Engineer: An arginine on a strand near the target's C-terminus sits among acidic and aromatic side chains of an antibody Fv. The target is an Asp23/Gls24 family envelope stress response protein from Actinomycetes.

Target sequence: MTETNSGPAPVAAPGDPALRRVHVVVDLQAPPDGAAGGLEAVAEAVAAQLPWPRLPAMTDSASRDAAVVAADDSRSLEVVLLLEARTEEEAEEEAVSVVREALEGAGLSPESASPSQVVVRDAYLP

Starting Fv: VH: QVQLVQSGAEVKKPGASVKVSCKASGYGLKSSSIHWVRQAPGQGLEWMGYIPLRNGETKYNEKFKGKATMTSDTSASTAYMELSSLRSDDTAVYYCARAFLDFEAADYWGQGTTVTVSS VL: DIVMTQSPSTLSASVGDRVTITCKASQSVSNWLAWYQQKPGKAPKLLISDAKLKKSGVPSRFSGSGSGTEFTLTISSLQPDDFATYFCQQYYSIPPTFGQGTKLEIK

Modelled complex:
Amino acid sequence: MTETNSGPAPVAAPGDPALRRVHVVVDLQAPPDGAAGGLEAVAEAVAAQLPWPRLPAMTDSASRDAAVVAADDSRSLEVVLLLEARTEEEAEEEAVSVVREALEGAGLSPESASPSQVVVRDAYLP
Amino acid sequence: QVQLVQSGAEVKKPGASVKVSCKASGYGLKSSSIHWVRQAPGQGLEWMGYIPLRNGETKYNEKFKGKATMTSDTSASTAYMELSSLRSDDTAVYYCARAFLDFEAADYWGQGTTVTVSS
Amino acid sequence: DIVMTQSPSTLSASVGDRVTITCKASQSVSNWLAWYQQKPGKAPKLLISDAKLKKSGVPSRFSGSGSGTEFTLTISSLQPDDFATYFCQQYYSIPPTFGQGTKLEIK
């Protein structure tokens, strides 16, 4: 059973893969008109399209359920991913790639949905 | 949008107990944790503990073990904090705050509950 | 516990000024640092998480930087609404701890 990520994290050697937490904010140009919960429905659709085989560190239901949520500004999605990468830059690039694949799978064009912030945080390794 | 609404102010005598509620509404609540933070008059902020809404498995600041008990009603999206054996130095504003996952920055805060302990 | 020390404790500035508030941790907290704004009688409001991630609805004049032990909050052009107390918080280790606060006042 893994603890929550609340303790000092080991520092990986330069160039060695490390588990990293990447927060991606996706701006939506024109969220669909519709019934109540329109943005929440978009978040659920994008989550359903996440390429889980590329996200092997996200195996528990809590991390998967929290992976994509509607932001409080009603115009963006927040995506949280756990990725193994050798560098912060690699983690950012992989996270953007994962998010773009999910957006495309949910039917969102690059013109209608684009990453606007990408922030990497080291996750605690078990 | 996430909103946290806390129960109203309390005035208590030393030795009594108080239970503060924090009802959450909005998006993403299944993965949310509720954190409790106190602010004594004119003082800074002090983290007391958190409770994940998904499973109720609390973590406490050691300073408040035995003083605070945190519980939740997951079906009602409500967290509770009970303070026991109140003393005058427990007088403070008590905030609940939502973190999106177990250990994140708190992005939504309740309005605060003032607990005043006086003889 | 990790001690968070803010400087300055009080900062007097005028509308339009660029201000910087510094937060120093007693040991590395990586980028697990947040900035909050608090006005009298109100709950804190999260401005920035993970050292530099600006939360939705936060004006563009706010920015955060730093990692490890030293962090800054910058307001590029002060507005009247920005006069408040600012707190940093580490959430790298239990217990999460806050800085003592920086009160930003009208000069």

Analyst: That is R121, which forms salt bridges with HC E104 and LC D50. HC and LC mark the heavy and light chains, each numbered sequentially; residues without a chain label belong to the target. Every structure here is predicted, and every binding outcome is inferred from those structures without measurement.

Engineer: What does the first step, LC K55R, do?

Analyst: Predicted affinity rises sharply, and the substitution is kept. Lysine and arginine both form a salt bridge with E78, but arginine's broader charged group may meet the carboxylate better. Elsewhere, LC W32 gains P8 and LC D50 pairs with R21, while LC Y92 loses A9.

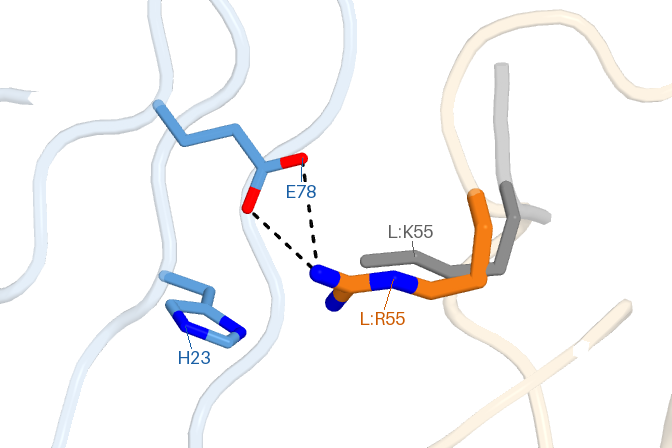
LC K55R near H23 and E78, with the old side chain gray, the new one orange and target residues blue. Throughout, dashed lines are the polar contacts of just the one model drawn; some don't hold up in repeat predictions, and the text doesn't count them.

Engineer: And LC S56Y, next door?

Analyst: The calculation disfavors it. Serine rests against D73, and tyrosine reaches D72 as well. This acidic loop may be a poor home for a bulky ring, and serine stays.

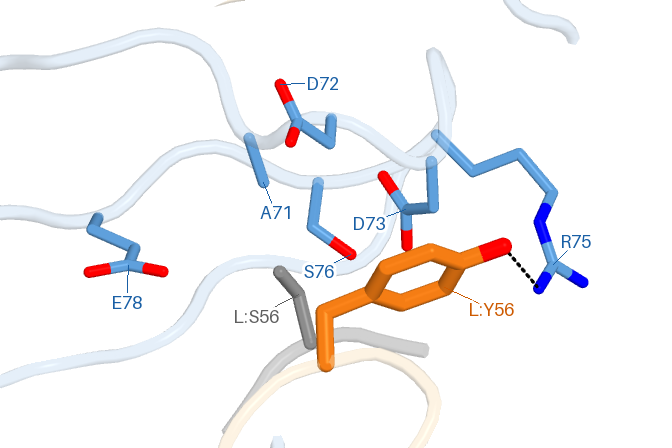
LC S56Y beside target D72 and D73.

Engineer: What about HC Y108H/LC K54L?

Analyst: Predicted affinity rises, and both join the best design so far. Histidine keeps tyrosine's hydrogen bond and packing with D72, leucine keeps lysine's backbone hydrogen bond to Q117, and LC W32 gains Y124. Neither substitution can be credited separately.

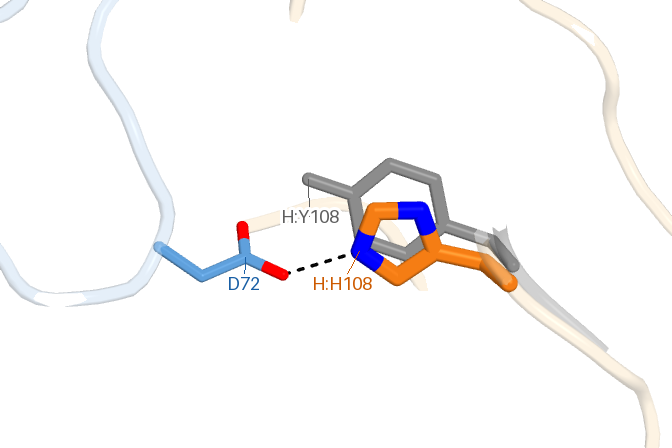
HC Y108H beside target D72.

Engineer: How does LC R55S/S56Y fare?

Analyst: It is strongly disfavored by the calculation and is dropped. No reliable pose emerges, so the new contacts are unknown. Serine cannot replace arginine's salt bridge to E78, though the tyrosine may share the blame.

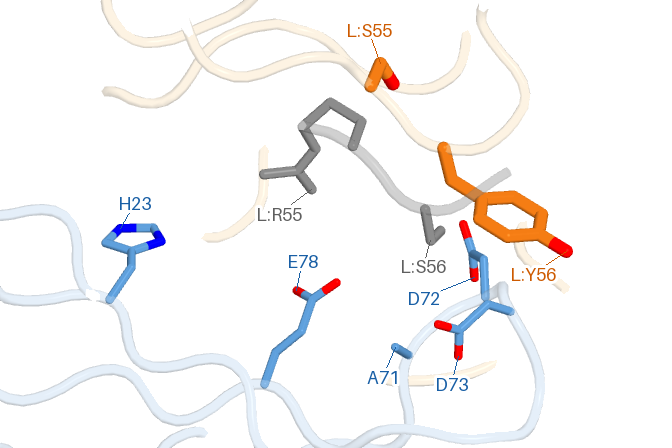
LC R55S/S56Y with target D72, D73 and E78.

Engineer: What happens with HC H108A?

Analyst: Predicted affinity falls, so histidine stays. Alanine loses the hydrogen bond and packing with D72, and HC L101 loses A62. Reaching D72 seems to take a longer side chain with a polar group, which histidine and tyrosine both supply.

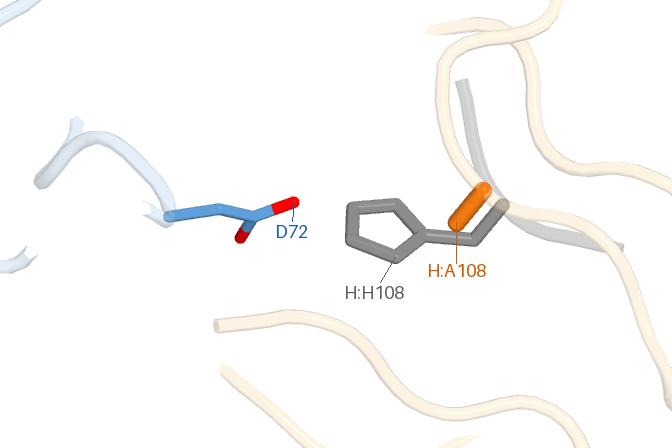
HC H108A beside target D72.

Engineer: And HC S31M, in the first heavy-chain loop?

Analyst: Predicted affinity is about level, and serine is retained. Either side chain lies against A62 on a target helix. HC K30 gains a salt bridge to D65 while HC L101 loses A62, changes that may offset each other.

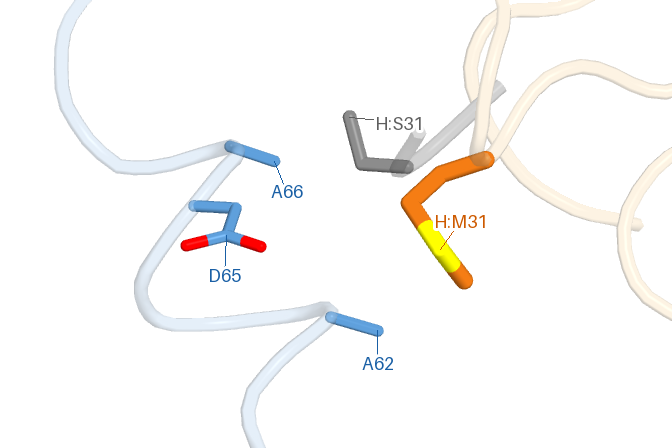
HC S31M near target A62, D65 and A66.

Engineer: What comes of HC Y27H/LC R55P?

Analyst: Predicted affinity falls steeply, and neither is kept. The tyrosine contacts E40, V69 and the V68 backbone, and the arginine pairs with E78; their replacements cannot be placed with confidence. Proline removes the charge and may distort its loop, but its share of the loss is unknown.

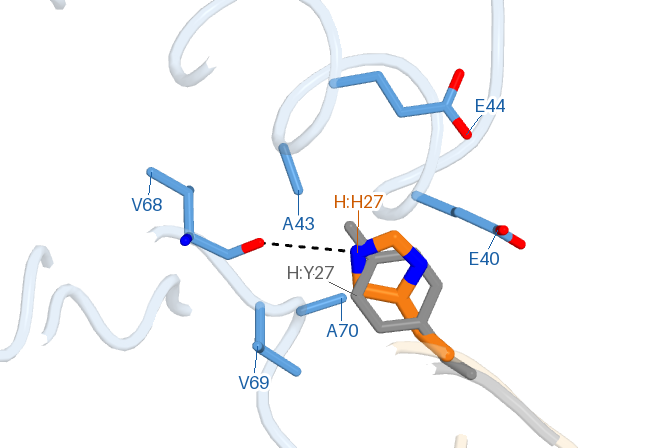
HC Y27H with target E40, V68 and V69.

Engineer: How does LC S56Y do alone on the best design so far?

Analyst: The calculation strongly disfavors it, so serine remains. Tyrosine extends serine's D73 contact to A71 and D72 and hydrogen-bonds to D72, while HC L101 loses A62. The added contacts do not explain the drop; fitting the ring may carry a cost elsewhere.

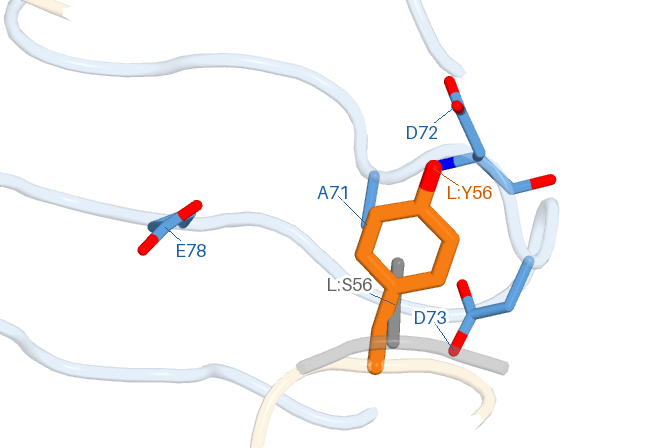
LC S56Y near target A71, D72 and D73.

Engineer: What about LC Y91L/S93I, in the third light-chain loop?

Analyst: A large fall in predicted affinity rules the pair out. Tyrosine only grazes R121, and leucine grazes both R121 and P8. Serine's faint touch on S6 disappears with isoleucine. HC F100 gains H23 and LC W32 loses Y124, but these modest changes leave the size of the fall unexplained.

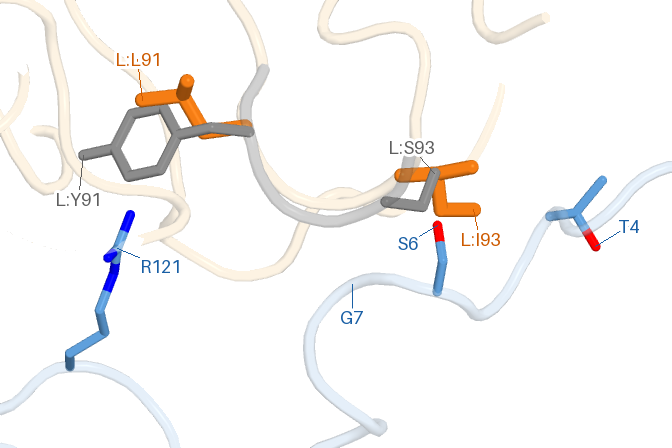
LC Y91L/S93I with target S6, G7 and R121.

Engineer: And HC F103D, in the third heavy-chain loop?

Analyst: This step is favored by the calculation and carried forward. Aspartate gives up phenylalanine's packing against Y124, keeps the backbone hydrogen bond to R121, and adds salt bridges to R21 and R121. Negative charge plausibly suits these two arginines. HC E104 also gains a hydrogen bond to H23 and LC Y92 regains one to the A9 backbone, while LC D50 loses its bridge to R21.

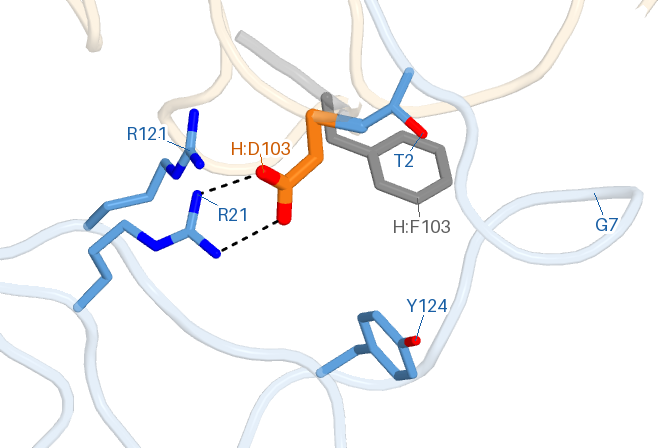
HC F103D with target R21, R121 and Y124.

Engineer: What does LC Y92V do?

Analyst: Predicted affinity hardly moves, and tyrosine stays. Valine still touches P8 in the target's N-terminal loop but loses the packing and hydrogen bond with A9, suggesting those are dispensable. At D122, a hydrogen bond from LC N31 replaces one from LC S30.

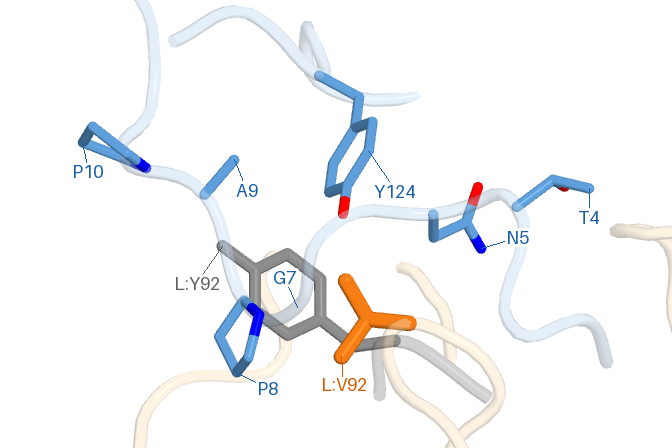
LC Y92V beside target P8 and A9.

Engineer: How about HC D102Y/LC D50K?

Analyst: The pair is heavily disfavored by the calculation and set aside. Its pose is too uncertain to read. HC D102 has no stable contact to lose, whereas LC D50 bonds to H23 and pairs with R121. Lysine there might repel R121, though this step does not isolate it.

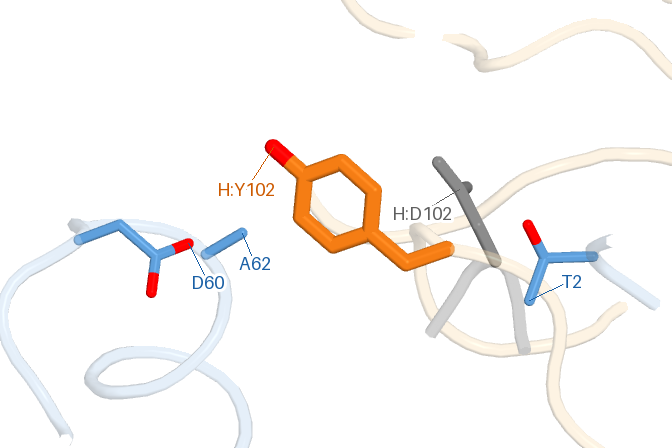
HC D102Y, laid onto the earlier design's pose, near target T2, D60 and A62.

Engineer: And HC D102Y/LC W32Q?

Analyst: Predicted affinity falls, so neither is adopted. The pose shifts, with the tyrosine now reaching R21, S63, V80 and L82. Glutamine stays against R121 but lacks tryptophan's hydrogen bond to the D122 backbone. HC F100 loses V80, and HC D103 loses its backbone bond to R121 and approaches the like-charged E78. These costs may outweigh the new packing.

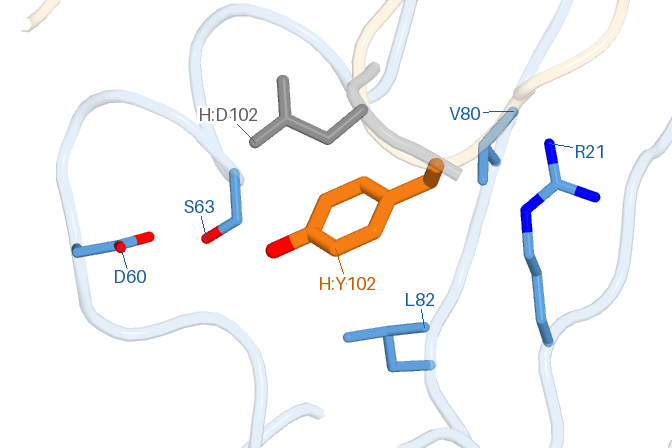
HC D102Y, with the old binder laid onto the new pose, near target R21, S63, V80 and L82.

Engineer: What follows from HC Y27M/LC Y92L?

Analyst: The calculation has no real preference, and the best design so far stands. Methionine loses tyrosine's packing against E40 and E44, while leucine holds P8 but not A9. Both rings appear replaceable, at least together.

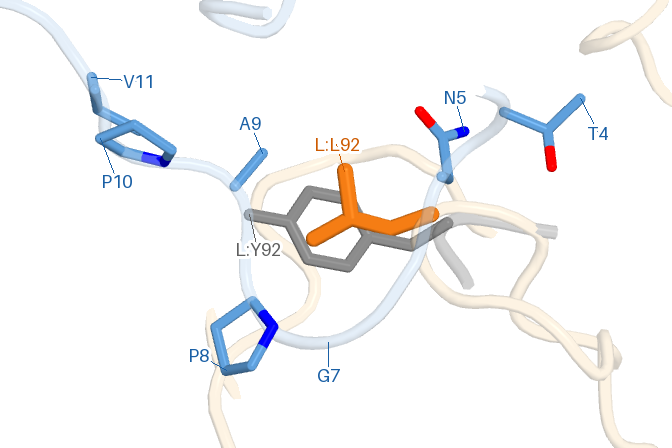
LC Y92L beside target P8 and A9.

Engineer: And LC Y92F?

Analyst: Predicted affinity is essentially unchanged, so it is not taken up. Phenylalanine lacks the hydroxyl and keeps only P8, again suggesting that the hydrogen bond to A9 adds little.

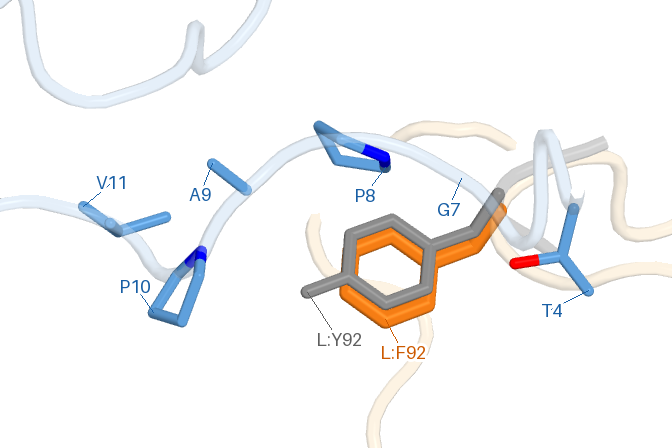
LC Y92F near target P8, A9 and P10.

Engineer: What about HC A106P/LC Y92N?

Analyst: Predicted affinity holds about steady, and the pair is left out. Neither alanine nor proline makes a lasting target contact. Asparagine merely brushes N5, G7, P8 and A9, so even tyrosine's firmer packing on P8 may be optional.

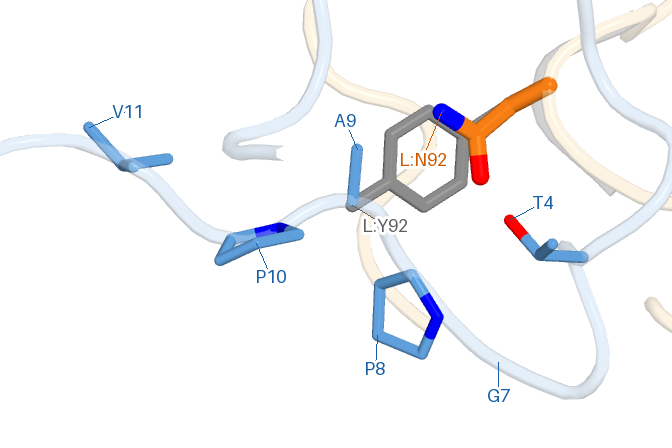
LC Y92N near target G7, P8 and A9.

Engineer: What does HC D103L do?

Analyst: Predicted affinity falls sharply, and aspartate stays. Leucine lies against G7 and P8, giving up the salt bridges to R21 and R121 and the backbone bond to R121. HC K59 also loses E3, HC F100 loses V80, and HC E104 loses H23. With aspartate favored over both leucine and phenylalanine, charge probably matters more here than hydrophobic bulk.

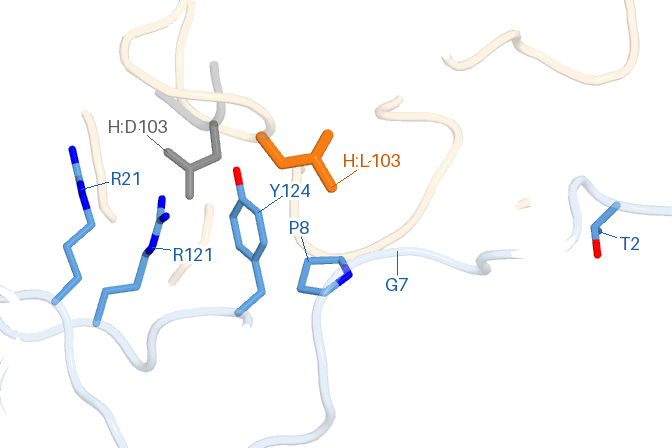
HC D103L with target G7, P8, R21 and R121.

Engineer: Which design is best overall?

Analyst: The one carrying HC F103D/Y108H and LC K54L/K55R, whose predicted affinity is far above the start's and whose interface is modelled with confidence.

Its sequence: VH: QVQLVQSGAEVKKPGASVKVSCKASGYGLKSSSIHWVRQAPGQGLEWMGYIPLRNGETKYNEKFKGKATMTSDTSASTAYMELSSLRSDDTAVYYCARAFLDDEAADHWGQGTTVTVSS VL: DIVMTQSPSTLSASVGDRVTITCKASQSVSNWLAWYQQKPGKAPKLLISDAKLLRSGVPSRFSGSGSGTEFTLTISSLQPDDFATYFCQQYYSIPPTFGQGTKLEIK

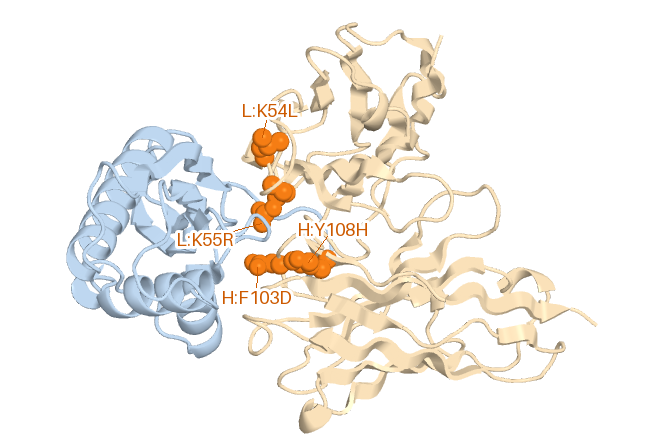
The final complex, with the target pale blue, the binder pale orange and side chains that differ from the start as orange spheres.

Engineer: So what does this target want from a binder?

Analyst: The predictions favor complementary charges along its strands: acids at HC 103, HC 104 and LC 50 around R21, H23 and R121, and arginine at LC 55 opposite E78. They also favor a hydrogen-bonding ring at HC 108 for D72, and small serine over tyrosine at LC 56. The preferred design packs HC F100 and HC L101 against the A62, A66 and V80 patch, LC L53 against V119, and LC W32 against R121, though no step isolates those contributions.

LC 92 tolerates varied side chains. The calculation argues against hydrophobic residues at HC 103 and alanine at HC 108 and, from paired substitutions only, against removing the charge at LC 55, reversing it at LC 50, or combining LC Y91L/S93I.